Nanobody design against a clostridial ABC transporter domain

We start with a nanobody of 120 residues, modelled against an ABC transporter domain-containing protein from Clostridia. Nothing here is measured: structures and binding effects alike are computational predictions.

Target: MDGMQIKNVKKIYDKNQKNEKCVLNDVSFEIKKGEMVAVIGKSGSGKSTLLHILGCMDTISSGTYYLDGIQVDSLSNKKQAELRSSKIGFILQDFGLLSDDTVLENVILPMMFDRTNLAKVKEKAVEKLKLVGMEKQLHQKVATLSGGEKQRVAIARALVKDPDYILADEPTGALDTENAKMFMEQLHKLHRMGKTIVMVTHDLELAKECERMLKIVDGNVR

Starting nanobody: QVQLQESGGGLVQAGGSLRLSCAASGSNLRRVLFGWYRQAPGKEREQVAGIDYFGDEKYADSVKGRFTISRDNDTVYLQMNSLKPEDTAVYYCAAFILRVGDDLYILEYWGQGTQVTVSS

Co-folded model of the target and the binder:
């Protein structure tokens, strides 16, 4: 069964300790493959925790999580990392680019295990940079890029291993209004290409641009 | 320039465990792909495990489920459990950096190696 299915999921930090905190409390929902979904809620509601669980970057405390029919919670940490590496492209709030490195050096980072075929590594990186309109800036250092150019490099890096899922964690929080709009246009483009998009945001206007919203209140989805 | 120094090798009985460490120093360590390789007498050097900038891990089939690579800042570890006599080898830490010139190229750095011997 394609997509993401979360069933009766809890996430508890410091379980059975004095400072135990339940961040997700009995969460159930599904995201169909090809959807564009916003996750909204107040600061501290569990939005980023949920996104990290969906992206196989954090584990659940109880319940089940299926990704494309694979039961993620039954996998070892190593197998979850393999799943994350092949299926998930992640876009960070500050983009997480290495400012002193070039555009190409940033985009090839996810492909370091493919280093035995450098021509293929470069070909894939250039392909994704063409998709976002950055193919002429391969050798330019990221520090010299505009905010809009940095976002395009981050998108290309997230795409370079051809993930089915794009997960974005507050991706416009460091952007002005114009650059946030341009970023959303890029996400819509990826969605039209068939990617499944999950975006965490506190901005309701951006959330309304998605097909569906999942609201988290005190660790519960509504 | 990257320098690598392995430690933690030794003699262990079959079924036992060892933890190898690799201290890395130098420049450009942020974007390094680290790996553990091994070479048994009379055999070619083979990759055992790797860990990239994002923390993603890769393993040879022969060690899957028994060995775990990890990284803490500039130190890379290989936890080896359920050791078998066929795991006997010199273990090398390696660092790889993809660089961009006219085309992509690789800078490779290797440690001196540490002996692991697994007795039956």
């Amino acid at each position: 069964m394609d997509g993401m299915q979360i069933k009766n999921v809890k996430k508890i930090y410091d379980k059975n300790q004095k400072n135990e905190k339940c961040v997700l409390n009995d969460v159930s929902f599904e995201i169909k493959k090809g959807e564009m979904v916003a996750v909204i809620g107040k600061s501290g509601s569990g939005k980023s925790t949920l996104l990290h669980i969906l992206g196989c970057m954090d584990t659940i405390s109880s319940g089940t999580y299926y990704l494309d029919g694979i039961q993620v919670d039954s996998l070892s940490n190593k197998k979850q990392a393999e799943l994350r590496s092949s299926k998930i492209g992640f876009i960070l709030q500050d983009f997480g680019l290495l400012s002193d490195d070039t555009v190409l050096e940033n985009v090839i980072l996810p492909m370091m295990f493919d280093r035995t075929n450098l021509a293929k590594v470069k070909e894939k990186a250039v392909e994704k940079l063409k998709l976002v309109g950055m193919e002429k800036q391969l050798h330019q250092k990221v520090a010299t890029l505009s905010g809009g150019e940095k976002q395009r490099v981050a998108i290309a890096r997230a795409l370079v291993k051809d993930p089915d899922y794009i997960l974005a964690d507050e991706p416009t929080g460091a952007l002005d209004t114009e650059n946030a709009k341009m970023f959303m246009e890029q996400l819509h483009k990826l969605h039209r290409m068939g990617k499944t998009i999950v975006m965490v945001t506190h901005d309701l206007e951006l959330a309304k641009e998605c097909e569906r919203m999942l609201k988290i209140v005190d660790g519960n989805v509504r | 320039q990257v320098q690598l120094q392995e430690s933690g090798g030794g003699l262990v009985q079959a079924g036992g465990s060892l933890r190898l460490s690799c201290a890395a120093s130098g420049s450009n360590l942020r974007r390094v792909l680290f790996g553990w390789y091994r070479q048994a007498p009379g055999k070619e050097r083979e990759q055992v495990a790797g860990i990239d900038y994002f923390g993603d891990e890769k393993y040879a089939d022969s060690v899957k489920g028994r060995f775990t690579i990890s990284r803490d800042n500039d130190t890379v570890y290989l936890q080896m459990n359920s050791l078998k006599p066929e795991d006997t080898a010199v273990y090398y830490c390696a660092a790889f950096i993809l660089r961009v010139g006219d085309d992509l190229y690789i800078l490779e750095y290797w440690g001196q190696g540490t002996q692991v011997t697994v007795s039956s």

Numbering runs sequentially along each chain, without an antibody scheme. The nanobody's CDR2 and CDR3 lie across a largely hydrophobic stretch of the target that includes I108, L109, M112, F113 and L118. Its CDR1 reaches the target's acidic D101 and E105, and its framework Y37 hydrogen bonds to target R115. This is our first baseline, the best design so far, on which each new design builds. All swaps are in the nanobody.

Design 1. We begin in CDR2 with D52S and F54E. D52 rests against target F113, and F54 against target L109, P110 and R157. Predicted affinity is far lower, and the nanobody cannot be placed reliably. Putting a charge where a ring covers nonpolar surface is plausibly costly, even beside an arginine, though D52S may contribute.

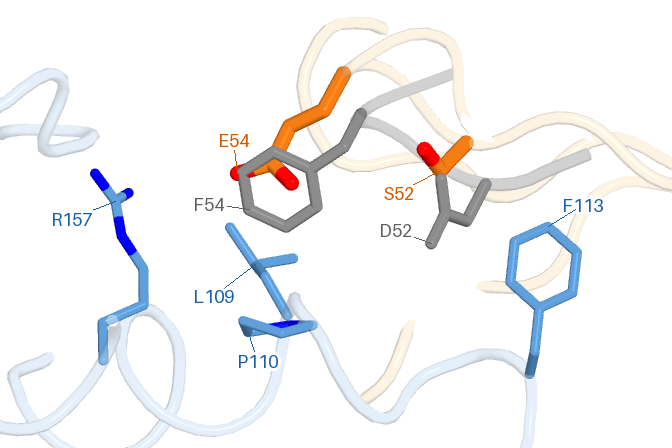
F54E and D52S with target L109, P110, F113 and R157, with old side chains in gray, new ones in orange and target residues in blue. In every panel, a dashed line is a polar contact in that particular model; a bond that most other predictions lack is treated as absent in the text.

Design 2. Next come R30L in CDR1 and F96Y in CDR3. R30 grazes target L98, while F96 lies against target R115. The pair is expected to reduce affinity, and the binding position is uncertain. Either the lost charge near the target's acidic residues or the added hydroxyl could be responsible.

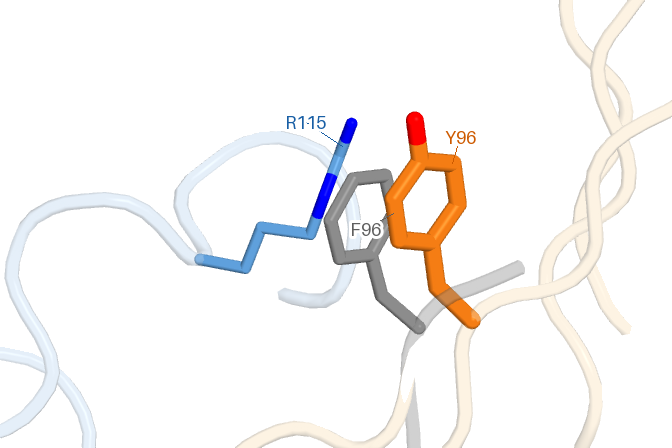
F96Y beside target R115.

Design 3. Here we combine R30S, L33I and V100I. R30 brushes target L98, L33 meets target M112, F113 and R115, and V100 sits against target L104 and E105. This design is predicted to bind much worse, with no dependable placement. The isoleucines look conservative, but altered branching or extra bulk may fit poorly, and we cannot separate them from R30S.

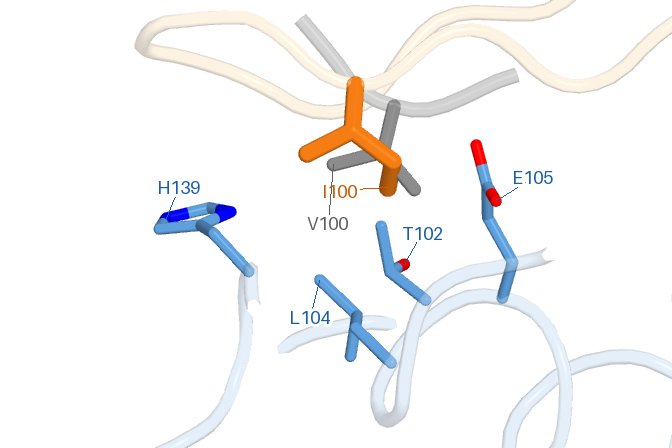
V100I among target T102, L104, E105 and H139.

Design 4. Now take D56E and L98F. D56 forms a salt bridge with target R84, and the nanobody's L98 nestles against target I108, M112 and L118. Predicted affinity increases, and both swaps enter the baseline. F98 keeps those neighbors and adds target R115, while E56 lies against target S85 instead of bridging to R84. The larger ring may fill the hydrophobic patch more fully, although the credit belongs to the pair.

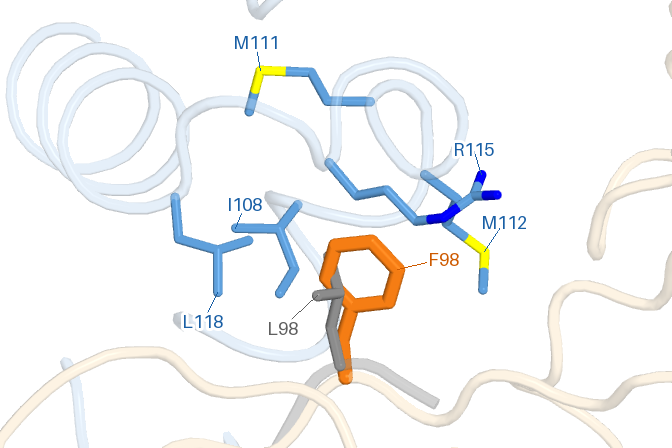
L98F with target I108, M111, M112, R115 and L118.

Design 5. Within CDR3 we try F96S and R99L. F96 leans on target R115, and R99 now only skims target E105. Predicted affinity decreases sharply, and the modelled arrangement is unreliable. Serine probably cannot replace the ring's broad surface, and leucine removes a positive charge near a glutamate.

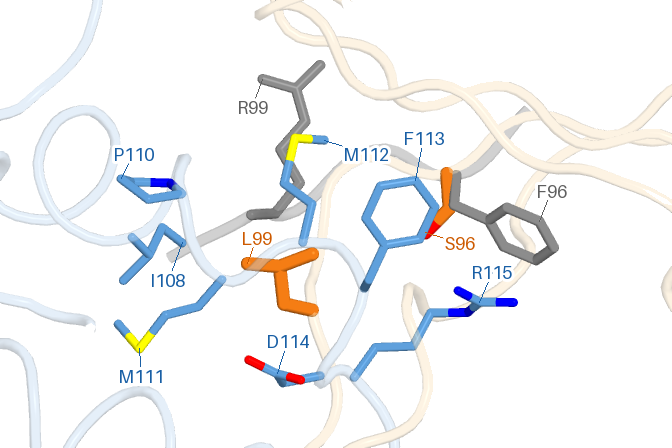
F96S and R99L laid onto the earlier design's pose, with target I108 and P110 through R115.

Design 6. These swaps are R31F, Y59F and F98Y. R31 makes salt bridges with target D101 and E105, Y59 contacts target K78, and F98 occupies the patch around target M112. The design badly underperforms in silico and finds no trustworthy position. Phenylalanine cannot form R31's salt bridges, a likely cost, and a hydroxyl at 98 may also suit its nonpolar surroundings poorly.

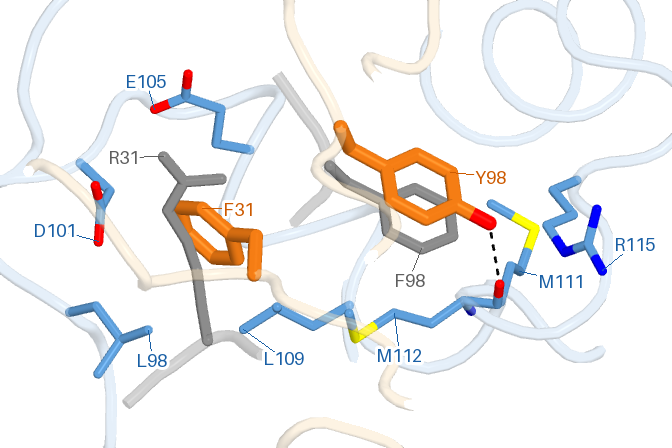
F98Y and R31F with target L98, D101, E105, L109, M111, M112 and R115.

Design 7. We turn to the CDR3 tip with V100A, G101T and D102E. V100 contacts target L104 and E105, while G101 and D102 lightly touch target H139 and K122, respectively. Together they are expected to enhance affinity, so all are carried forward. A100 keeps valine's contacts and gains backbone hydrogen bonds to target T102, E105 and H139. E102 makes a backbone hydrogen bond to target H139, T101 touches only lightly, and R31 picks up target L109. Perhaps the smaller alanine lets the backbone approach, though no design tests it alone.

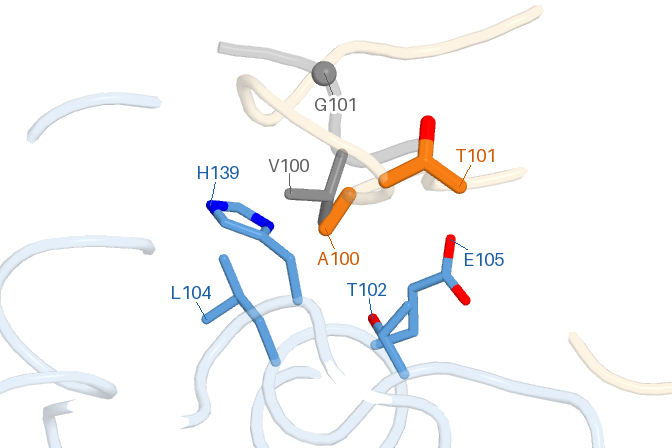
V100A and G101T near target T102, L104, E105 and H139.

Design 8. Consider L33A with Y59I. In this baseline L33 covers target M112 and F113, and Y59 rests against target K78. Predicted affinity is lower. A33 retains only target M112, and I59 scarcely reaches K78. F98 gains target L109 and M111, but R31 loses target L109 and D52 loses target M112. Both smaller side chains seem to leave surface uncovered.

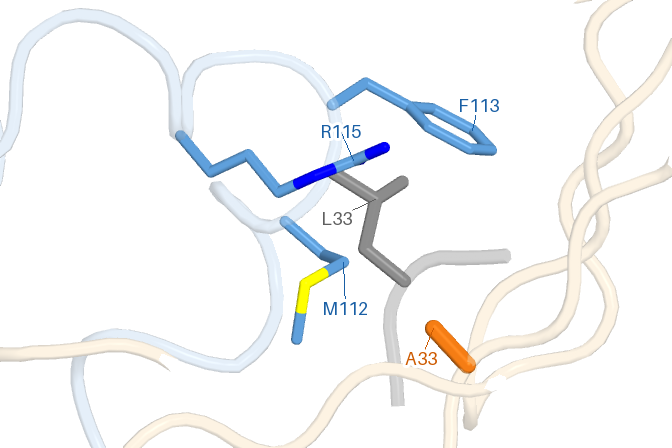
L33A beside target M112, F113 and R115.

Design 9. Back in CDR3, we make R99S and L107D. R99 is salt-bridged to target E105 in the current model, and L107 has no persistent target contact. The design outperforms the baseline in silico and replaces it. S99 only grazes E105, and D107 makes no lasting contact. R31 also loses target L98, and F98 loses target L118. The contacts do not explain this gain.

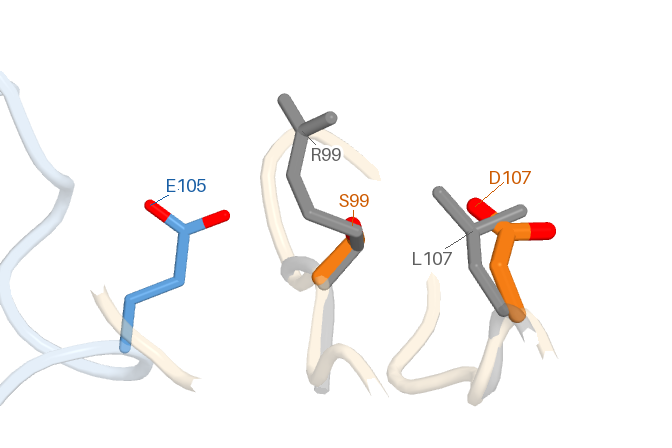
R99S and L107D, with target E105.

Design 10. This time the swaps are L33Y and F54M. L33 touches target M112, F113 and R115, and F54 touches target L109, P110 and R157. We get a large decrease in predicted affinity and no reliable placement. Tyrosine may crowd the leucine's site, while flexible methionine may be a poor substitute for a flat ring.

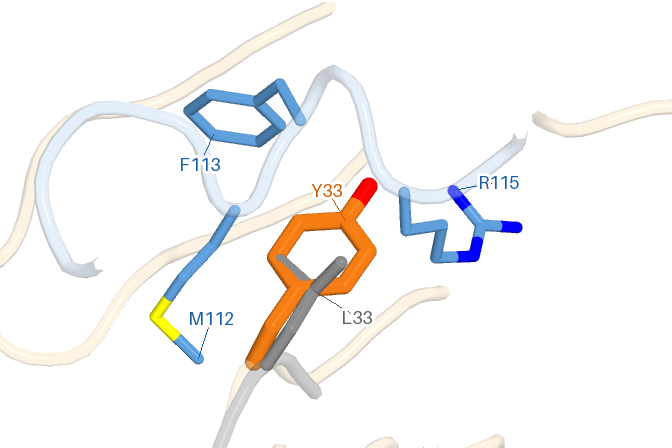
L33Y with target M112, F113 and R115.

Design 11. Now L33A is paired with Y105F. L33 has the same neighbors, and Y105 just brushes target L118. The nanobody is predicted to bind far worse. A33 again holds only target M112, while F105 remains a glancing contact. The repeat suggests that alanine is too short here, though the larger drop this time is unexplained.

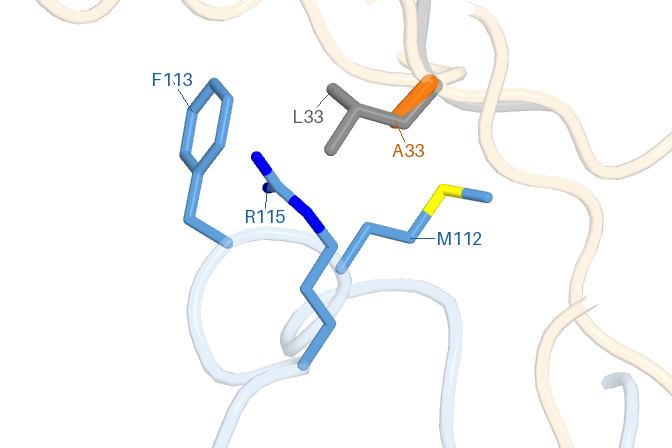
L33A against target M112, F113 and R115.

Design 12. We next test R30Q and Y105R. R30 now forms a salt bridge with target D101, and Y105 skims target L118. This design underperforms in silico. Q30 settles against target L98, R105 still hardly meets L118, and A100 loses its backbone hydrogen bond to target T102. The missing salt bridge is a plausible cause, though Y105R may share the blame.

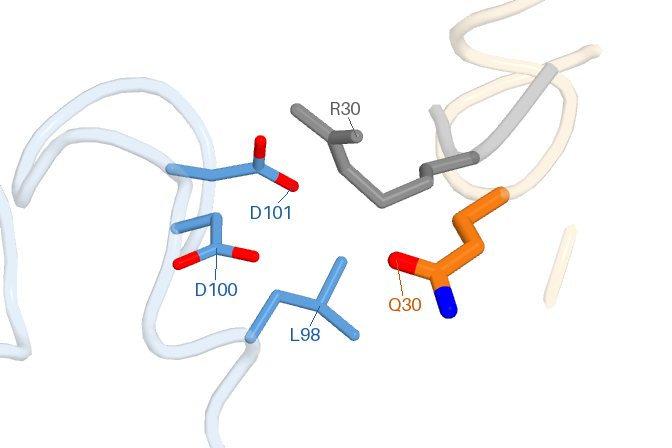
R30Q near target L98, D100 and D101.

Design 13. Take L33K with G50L in CDR2. L33 lies against target M112, F113 and R115, and G50 is at the fringe of target F113. These swaps are expected to reduce affinity greatly, and the complex is poorly defined. Lysine would bring positive charge beside nonpolar residues and an arginine, and leucine may not fit where glycine sits.

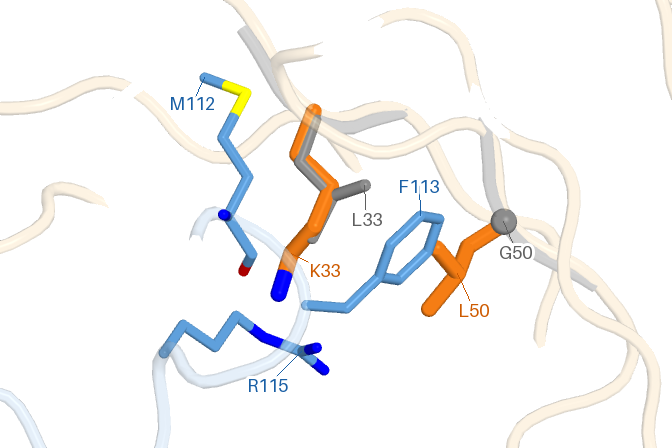
L33K and G50L laid onto the earlier design's pose, with target M112, F113 and R115.

Design 14. Here L33G accompanies Y105I, altering the contact with target M112, F113 and R115 and the light touch on target L118. Predicted affinity is much lower. The nanobody shifts, G33 makes no stable contact, and I105 grazes target L98. The salt bridges from R30 to target D101 and from R31 to target E105 disappear. Leucine may therefore help hold CDR1 in position.

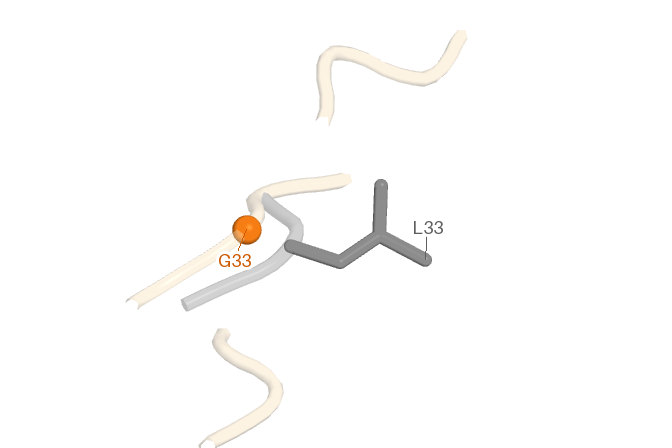
L33G, with the old binder laid onto the new pose and no target residue close enough to draw.

Design 15. At the CDR3 tip we try A100N and T101N. A100 makes backbone hydrogen bonds to target T102, E105 and H139, which T101 touches only faintly. Predicted affinity decreases steeply. N100 still hydrogen bonds to those residues and adds the backbone of target L138, but N101 only brushes target H139, and E102 loses its bond there. Burying a larger, polar side chain may cost more than its hydrogen bonds repay.

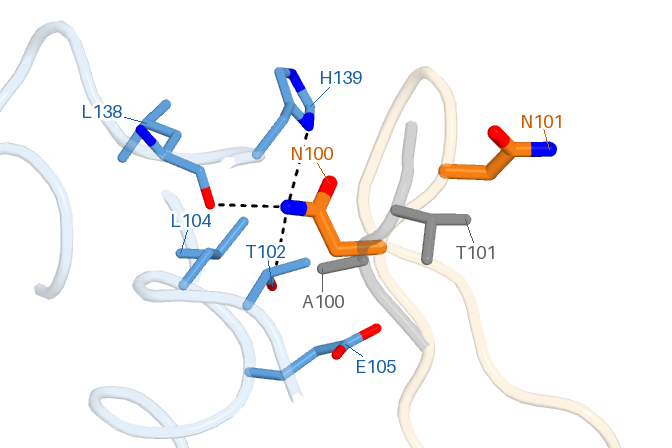
A100N and T101N with target T102, L104, E105, L138 and H139.

Design 16. Here we have R31S and I106L. R31 bridges to target D101 and E105 and contacts target L109, while I106 meets target R115 and L118. The design is predicted to bind far worse. S31 has no sustained contact, and L106 keeps only R115. V32 and F98 gain contacts, but L33 and D52 lose target M112, and Y37 loses its hydrogen bond to target R115. Losing the arginine's anchoring probably matters, though I106L is not tested separately.

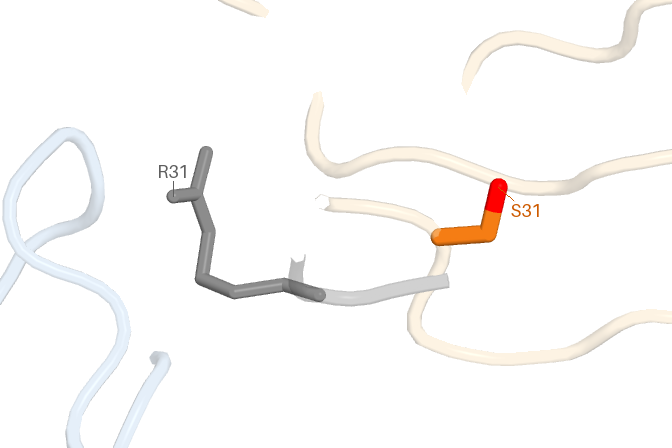
R31S, with the old binder laid onto the new pose and no target residue near enough to draw.

The best overall is design 9, which carries D56E, L98F, R99S, V100A, G101T, D102E and L107D. Its predicted affinity is far higher than the start's, and its interface is confidently modelled, with E56 now bridging to target R84.

Final nanobody: QVQLQESGGGLVQAGGSLRLSCAASGSNLRRVLFGWYRQAPGKEREQVAGIDYFGEEKYADSVKGRFTISRDNDTVYLQMNSLKPEDTAVYYCAAFIFSATEDLYIDEYWGQGTQVTVSS

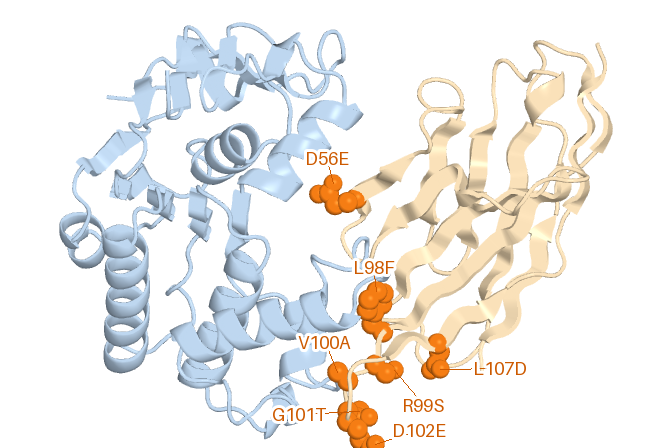
The whole final complex, with the target pale blue, the binder pale orange and side chains that differ from the start as orange spheres.

So what does this target want? The predictions favor hydrophobic cover for its stretch from I108 to L118: leucine at nanobody position 33, phenylalanine at 54, 96 and 98, and the untouched Y53 and L104 alongside I106. Around that core they favor arginines at 30 and 31 facing target D101 and E105, an acid at 56 near target R84, and Y37 bonding to target R115. At the CDR3 tip they favor a small residue at 100, with backbone hydrogen bonds to target T102, E105 and H139.

The predictions argue against shrinking, enlarging or charging L33, replacing the rings at 54 and 96, removing the CDR1 arginines, or adding bulk at 100. Not every salt bridge needs keeping, since R99's is given up in the best design. Because swaps always come in combination, each of these preferences remains an inference.